# Mutating a nanobody against an ATP-binding cassette domain

The target was an ATP-binding cassette domain-containing protein from Actinomycetes. Its binding site spanned loops, strands and helices, with aromatic side chains lying among aliphatic and polar ones.

Target sequence: MPVELTALGHRFGSEPWLFRAMDFTFREGAVYALTGPSGSGKSTLLGILAGWIAPTEGSVVTRRDRSATWVFQNPHGVPGRSALDHVALPRLARGAAPDVADEEARHLLDRFALGHVASREFRALSGGEAQRLMLARAIASDPEILLIDEPTAQLDPTTGDTVNAVIGELSRDDTVVIVATHDTRTRDACSAVLDLGRFSPQVEE

Starting nanobody (VHH) sequence: QLQLVESGGGLVQAGGSMRLSCAASRNIDPYMVGWHRQAPGKQRELVAKIFDGETSYADSVKGRFTISRDNTKNTVYLQMNSLKVEDTAVYYCAAKASGLDGTYWGQGTQVTVSS

This is the structural model for those sequences.
Amino acid sequence: MPVELTALGHRFGSEPWLFRAMDFTFREGAVYALTGPSGSGKSTLLGILAGWIAPTEGSVVTRRDRSATWVFQNPHGVPGRSALDHVALPRLARGAAPDVADEEARHLLDRFALGHVASREFRALSGGEAQRLMLARAIASDPEILLIDEPTAQLDPTTGDTVNAVIGELSRDDTVVIVATHDTRTRDACSAVLDLGRFSPQVEE
Amino acid sequence: QLQLVESGGGLVQAGGSMRLSCAASRNIDPYMVGWHRQAPGKQRELVAKIFDGETSYADSVKGRFTISRDNTKNTVYLQMNSLKVEDTAVYYCAAKASGLDGTYWGQGTQVTVSS
């Protein structure tokens, strides 16, 4: 099901509008890059799509049981739990048998080049490993709407390419994927672009 | 399932102070936790949030409100000082984990600021 923005605008208090008069439709089967200059409201729009922030004006329309999975820019997990446990949890929560959940989690870890840290506790992961783990967990939840905030911001270029390849493959038939990014390589891995700069009212110096 | 229960609301005179508590049913450490409020006739707005030791605030409350977390009690607090009539609202605690579905919401607690 699509996610429709109608005349969407947001600002905080009396601050200048971050964006305004935004009409846009996010569809399943595509991965959208949400782009724009720093401060254009990329993370704010993700928060609106997640239902965390009410827009100042306009609306977001989706099906009634919309559920969004939101991967934050800074990773944070349960320090004493293994990487494998983090990725298996969404499958277990939906009723998968433990052996099935673990097997699927190992495959996802491998896709993110994390197979070698499956038994490692979250606290012992590097920042880049932790970020990739949060993405693997999000995919394991099989979300209807997947919101990803700056997935490569703390990654070296080679590791970033691994992440971008997996992001590009997320164009499944029933998932709306939206990726906020400054990274042109991430943008190029996506199938469509929403440039917030086009909806920003002129901002005086 | 994570359960959140707010407490500490009530009636207070303008200029006064009040502390709200959000008690979680289990370890809150991996969650982004926010205080939201909804005034009569207005949309719910994020007032303050805390994640990974970092805090942020709506401009309307910056300098007056402080969000904090006590992991030993699985509780998040909102200290509200220099209260104004426009701070009158139902205040909700919300928690969201990165990469998991949904947001957990509390039932809300009424804060009424009289002049």
């Amino acid at each position: 099901m699509p996610v429709e923005l109608t005349a969407l605008g947001h600002r905080f208090g009396s601050e200048p509008w971050l964006f305004r008069a935004m009409d846009f439709t996010f569809r399943e089967g595509a991965v959208y890059a949400l782009t724009g200059p720093s401060g254009s409201g990329k993370s704010t729009l993700l928060g609106i799509l997640a239902g965390w922030i009410a827009p100042t004006e306009g609306s977001v329309v989706t099906r009634r049981d919309r559920s969004a999975t939101w991967v934050f820019q800074n990773p944070h997990g349960v320090p004493g739990r293994s990487a494998l446990d983090h990725v298996a949890l969404p499958r277990l929560a939906r009723g998968a048998a433990p052996d099935v959940a673990d097997e699927e989690a190992r495959h996802l870890l491998d896709r993110f080049a994390l197979g070698h840290v499956a038994s490692r506790e979250f606290r012992a992961l590097s920042g880049g490993e932790a970020q990739r783990l949060m993405l693997a967990r999000a995919i394991a939840s099989d979300p209807e709407i997947l919101l990803i905030d700056e997935p490569t911001a703390q990654l070296d270029p080679t590791t970033g390419d691994t992440v971008n390849a997996v992001i590009g493959e997320l164009s499944r038939d029933d998932t709306v994927v939206i990726v906020a990014t400054h990274d042109t390589r991430t943008r190029d891995a996506c199938s469509a672009v929403l440039d917030l700069g086009r909806f920003s009212p002129q901002v005086e110096e | 399932q994570l359960q959140l229960v707010e407490s500490g609301g009530g009636l207070v005179q303008a200029g006064g102070s009040m502390r709200l508590s959000c008690a979680a049913s289990r370890n809150i450490d991996p969650y982004m936790v926010g205080w939201h409020r909804q005034a009569p006739g207005k949309q719910r707005e994020l007032v303050a949030k805390i994640f990974d030791g970092e805090t942020s605030y709506a401009d309307s409350v910056k300098g007056r409100f402080t969000i904090s977390r006590d992991n030993t009690k699985n509780t998040v607090y909102l200290q509200m000082n220099s209260l104004k009539v426009e701070d009158t609202a139902v205040y909700y605690c919300a928690a969201k984990a990165s990469g998991l579905d949904g947001t957990y919401w509390g039932q809300g607690t009424q804060v009424t600021v009289s002049s």

All structures and binding effects described here were computed, not measured. Residues are numbered sequentially along each chain, without an antibody numbering scheme.

In the starting model, the binder's M32, H36, L46, A94, K96 and T103 gathered around target W52, with M32 and K96 also reaching target W70 and F72. The binder's CDR3 loop hydrogen-bonded along the target from A68 to F72, while CDR1 and CDR2 met target H76. Each mutant was built from and compared with the current lead, initially this starting nanobody.

## D101->L

The predicted outcome of D101->L for engagement of the target was a large loss. In CDR3, D101 had hydrogen-bonded to target T69, and with leucine the nanobody could not be placed reliably. A leucine side chain cannot accept a hydrogen bond, so the loss of that polar link may have been responsible. Aspartate stayed.

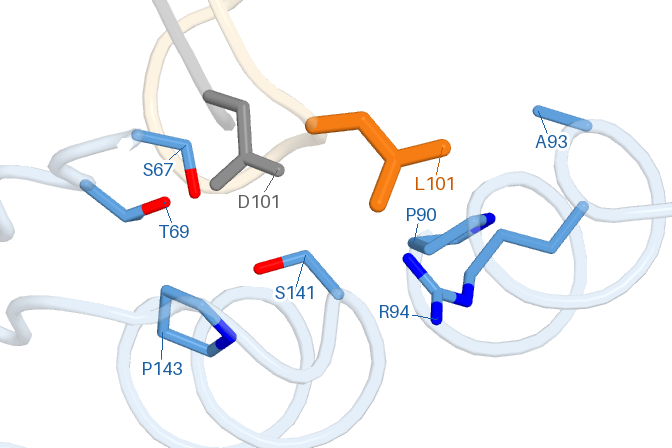
D101->L, with the old side chain in gray, the new one in orange, and target residues including T69, R94 and S141 in blue. The close-ups each come from a single predicted structure, whose polar contacts are dashed; some don't hold up in repeat predictions, and the text doesn't count them.

## G102->L

As far as binding the target went, G102->L was predicted to be detrimental. This CDR3 glycine had only grazed target S67 and A68, and the mutant had no dependable binding pose. Such light contact explained little, though the loop may have needed glycine's small size or backbone freedom. The mutation was dropped.

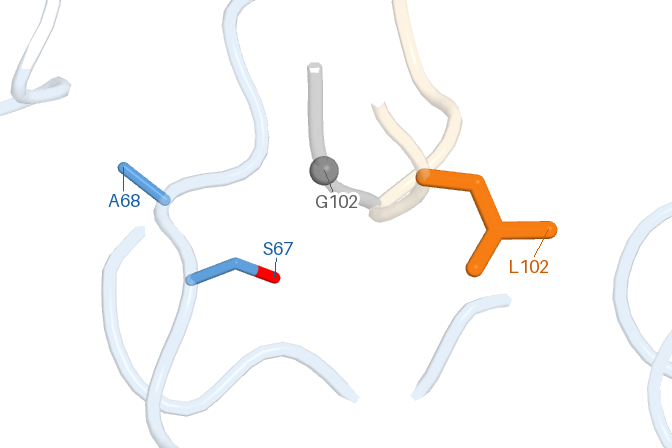
G102->L beside target S67 and A68.

## P30->I

Modelled affinity after P30->I was about unchanged. In CDR1, proline had rested against target V78, whereas isoleucine lay against target H76 and G77. Binder D29 lost its hydrogen bonding to H76, and binder F51 lost contact with target N74. Either the gains offset the losses or these contacts mattered little. The starting nanobody remained the current lead.

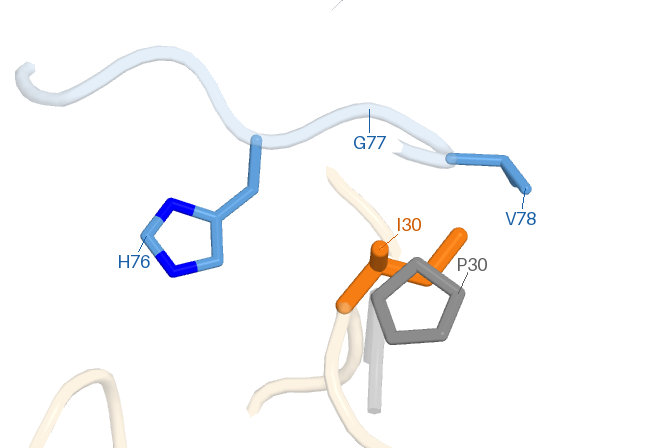
P30->I with target H76, G77 and V78.

## G99->A

Adding G99->A to the binder was expected to make binding much weaker. G99, in CDR3, had formed a backbone-to-backbone hydrogen bond with target W70, and the alanine mutant gave no trustworthy complex. Where main chains approach this closely, even a methyl group may be too much, or the loop may need a conformation that favors glycine. G99 was retained.

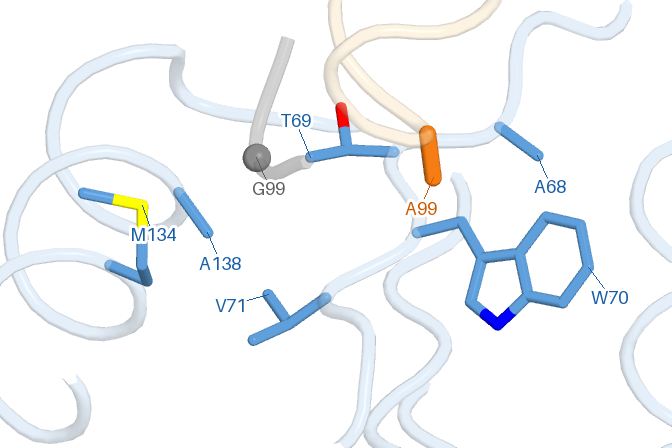
G99->A, with the mutant laid onto the earlier pose near target W70, V71, M134 and A138.

## M32->I

For target engagement, the computed result of M32->I was a large loss. The CDR1 methionine had touched target W52, W70 and F72, but with isoleucine the binding arrangement became uncertain. Both residues are hydrophobic, which pointed to shape: methionine can bend between aromatic rings, while isoleucine is shorter and branches next to the backbone. The current lead kept methionine.

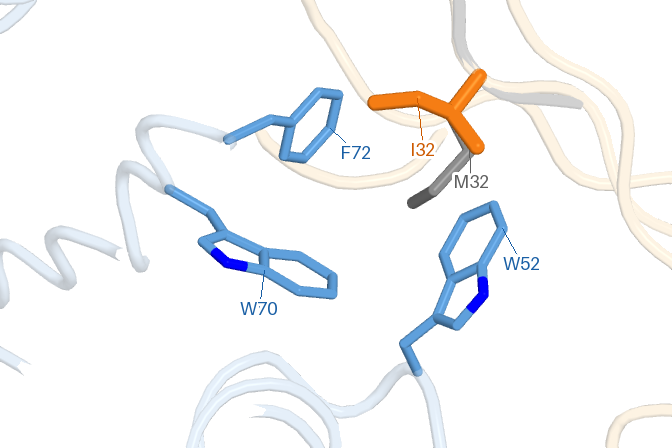
M32->I, with the mutant superimposed on the earlier pose among target W52, W70 and F72.

## F51->L

In terms of predicted binding, F51->L was beneficial. In CDR2, phenylalanine had contacted target F72, N74 and H76, while leucine kept only F72. Elsewhere, binder D52 gained a hydrogen bond to target N74 and binder D59 came against target F12, although binder D29 stopped hydrogen-bonding to H76.

The smaller side chain may have preserved the useful hydrophobic contact while letting its neighbors settle more comfortably. This mutant became the current lead.

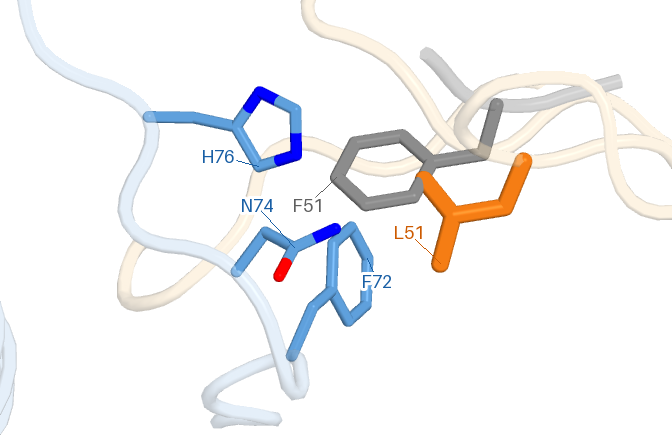
F51->L facing target F72, N74 and H76.

## G34->R

Computed affinity after G34->R was greatly reduced. G34, in CDR1, had just brushed target W52, and no convincing pose emerged with arginine. A long, charged side chain probably found no room among the binder residues surrounding that tryptophan. The mutation was not carried forward.

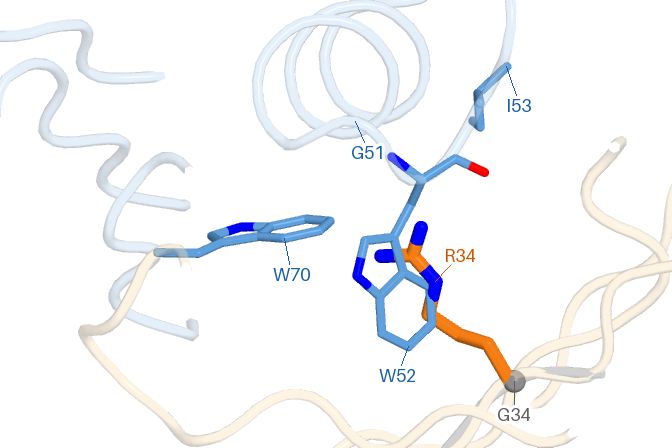
G34->R, with the mutant placed on the earlier pose near target G51, W52, I53 and W70.

## D52->E

Introducing D52->E was predicted to weaken binding. The CDR2 aspartate had hydrogen-bonded to target N74 and H76, and glutamate kept those bonds while adding packing against the same residues. The contacts therefore did not explain the loss, although a longer, more flexible side chain can cost more to hold in place. The current lead was unchanged.

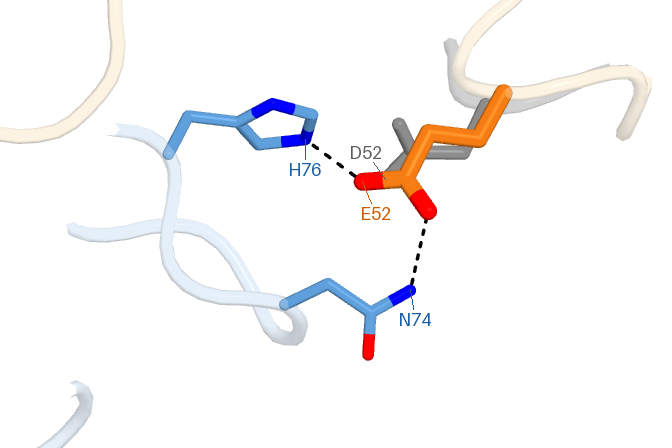
D52->E next to target N74 and H76.

## A94->F

The modelled outcome of A94->F for target engagement was a heavy loss. At the base of CDR3, alanine had sat against target W52, and the phenylalanine mutant could not be positioned with confidence. The added ring likely competed for the space occupied by the tryptophan. Alanine was kept.

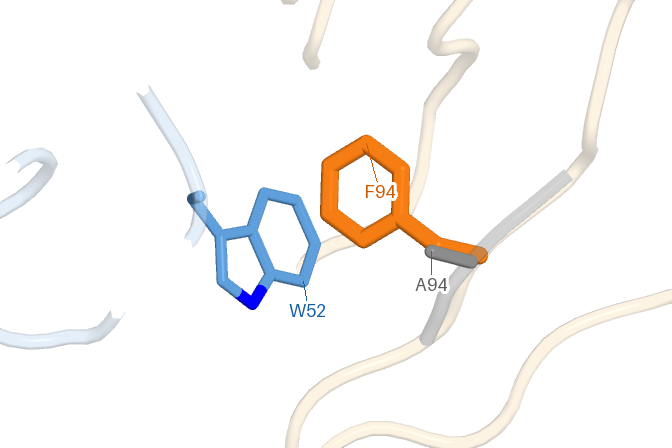
A94->F, with the mutant overlaid on the earlier pose beside target W52.

## T103->F

Where binding was concerned, T103->F was computed to be strongly detrimental. In the current lead, this CDR3 threonine both touched target W52 and hydrogen-bonded to it. The mutant yielded no reliable pose, perhaps because phenylalanine removed the hydroxyl while adding bulk at a close contact. It was set aside.

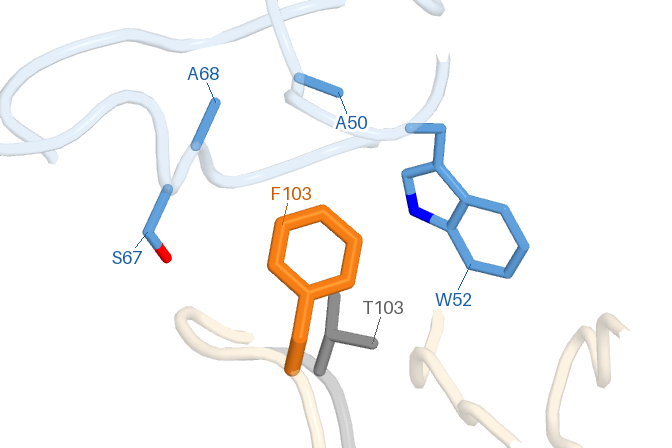
T103->F with target A50, W52, S67 and A68.

## S98->G

Predicted affinity after S98->G fell sharply. S98, in CDR3, had hydrogen-bonded to the backbone of target F72, lain against F72 and H76, and used its own backbone to bond with target R137. With glycine, the complex was poorly defined. Removing the hydroxyl and loosening the loop could each have contributed, and serine stayed.

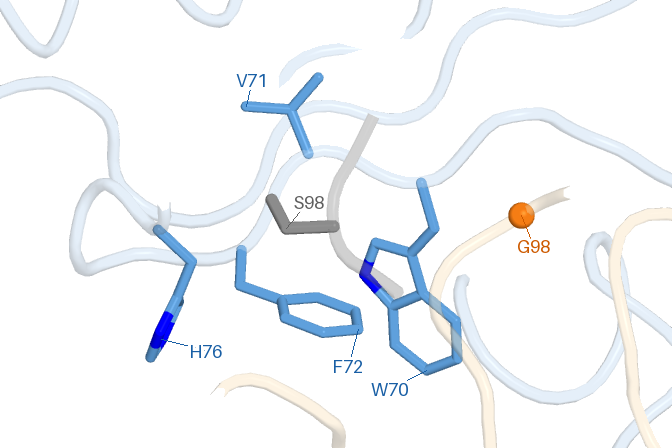
S98->G, with the mutant laid onto the earlier pose by target W70, V71, F72 and H76.

## D52->T

Adding D52->T to the binder was expected to make binding weaker. Threonine kept the CDR2 hydrogen bond to target H76 but not the one to N74. Binder D59 also left target F12, while binder P30 gained contact with target G77. Together with the glutamate result, this suggested that the position suited aspartate's combination of short reach and a carboxylate. D52 was retained.

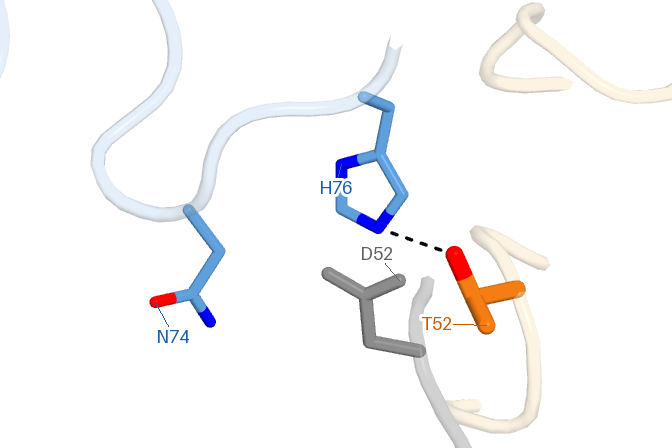
D52->T alongside target N74 and H76.

## K96->L

The predicted outcome of K96->L for engagement of the target was an improvement. The CDR3 lysine had lain among target W52, W70 and F72 and hydrogen-bonded to the backbone of target A68. Leucine gave up that bond but kept the aromatic contacts. Binder D52 gained packing against target H76 and lost its bond to N74, and binder D59 lost contact with target F12.

Burying a charge is costly, so a nonpolar side chain probably suited these rings better. The mutant became the current lead, now carrying F51->L + K96->L.

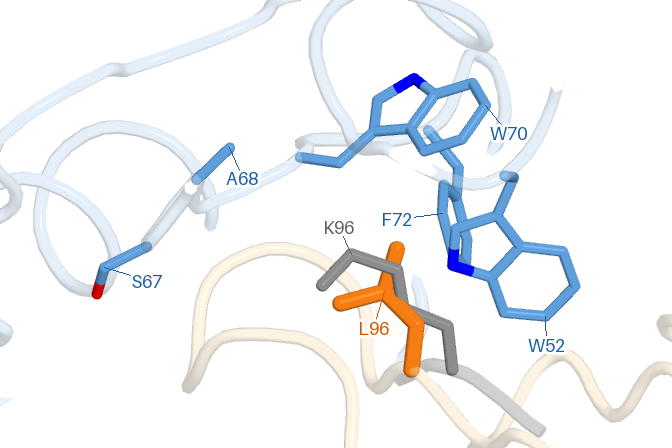
K96->L among target W52, A68, W70 and F72.

## L96->Y

For modelled binding, L96->Y was detrimental. Tyrosine contacted target W52, W70 and F72, as leucine had, and added a hydrogen bond to the W70 backbone. The contacts alone did not account for the decline, but a large, rigid ring with a polar tip may have fitted less comfortably than an aliphatic group. The current lead stood.

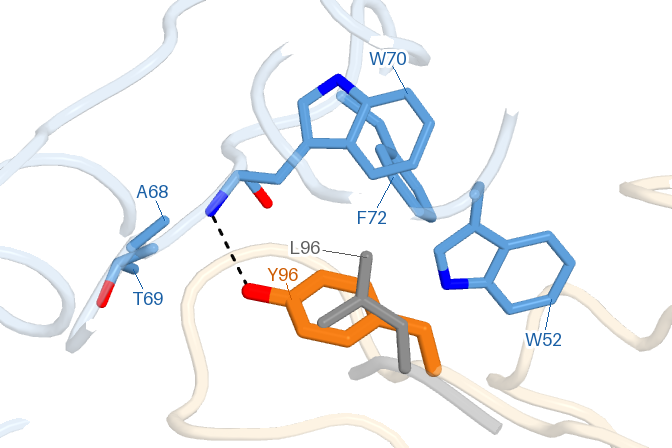
L96->Y surrounded by target W52, W70 and F72.

## S98->L

Expected affinity after S98->L was greatly reduced. Leucine lost serine's hydrogen bonds to target F72 and R137, leaning instead on target G77 and R137 as the binder shifted. Binder Y31 picked up target F72 and H76, but binder G99 lost its backbone bond to target W70, and binder L100 left R137.

Since glycine had also fared badly here, a small hydrogen-bonding side chain appeared to keep CDR3 aligned on the target. The mutation was discarded.

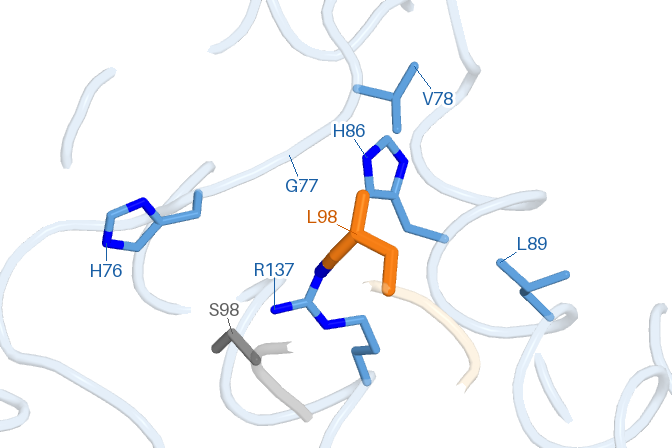
S98->L, with the old binder laid onto the new pose near target H76, G77 and R137.

## T103->F revisited

Adding T103->F, this time with leucine at binder position 96, was predicted to make binding much weaker. Threonine's hydrogen bond to target W52 disappeared, and the nanobody adopted a different pose, with phenylalanine against target S43, G47, W52 and W70. The ring apparently did not fit the original arrangement in either background. Threonine stayed.

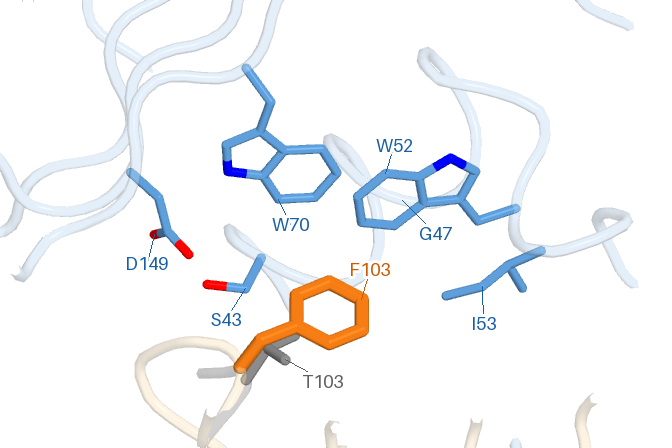
T103->F, with the old binder superimposed on the new pose near target S43, G47, W52 and W70.

## L96->I

The computed outcome of L96->I for target engagement was an improvement. Isoleucine kept contact with target W52 and W70 but no longer reached F72, and the backbone of binder D101 gained a hydrogen bond to target T69. Branching next to the backbone favors extended conformations, so isoleucine may have steadied CDR3 while remaining compact and nonpolar. This mutant became the current lead.

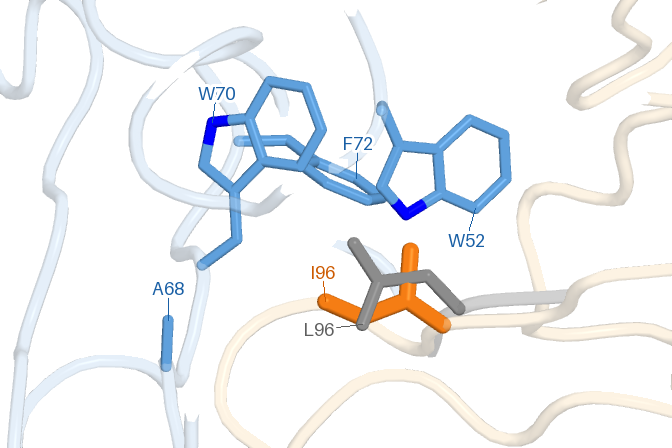
L96->I with target W52, A68, W70 and F72.

## The final design

The best design overall carried F51->L + K96->I, the latter reached by way of leucine. Its predicted binding was far better than that of the starting nanobody, and its interface was modelled with confidence.

Final sequence: QLQLVESGGGLVQAGGSMRLSCAASRNIDPYMVGWHRQAPGKQRELVAKILDGETSYADSVKGRFTISRDNTKNTVYLQMNSLKVEDTAVYYCAAIASGLDGTYWGQGTQVTVSS

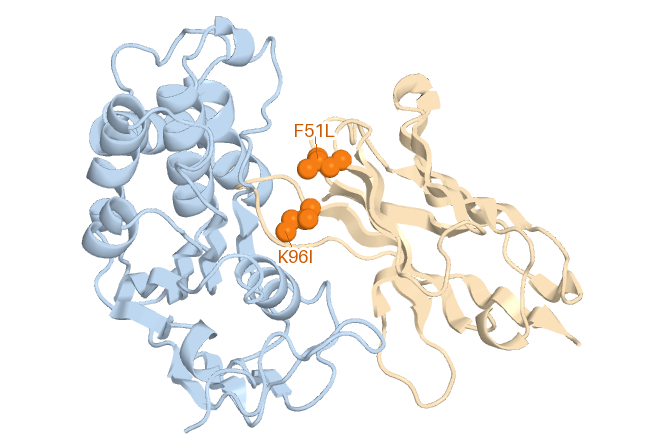
The whole final complex, with the target in pale blue, the binder in pale orange, and the side chains from F51->L + K96->I as orange spheres.

## What this target wants from a binder

The predictions favored well-fitted nonpolar side chains against target W52, W70 and F72. On the binder, that meant isoleucine or, less favorably, leucine at 96, a flexible methionine at 32, and leucine over phenylalanine at 51. Around target W52 they favored keeping the binder's G34, A94 and T103 small, with framework H36 and L46 completing the contact.

They also favored a CDR3 that lay close along the target's backbone, with serine at 98, glycine at 99 and 102, and aspartate at 101. Binder L100, which was never varied, rested on target L89, P90 and R137. In CDR2, aspartate at 52 was the preferred partner for target H76.

The changes to avoid, by these predictions, were added bulk beside target W52, a charged or aromatic residue at binder position 96, and hydrophobic replacements for the glycines and small polar residues of CDR3. Extra contacts alone were a poor guide, since every accepted mutation gave up a contact at the mutated position and still improved predicted binding.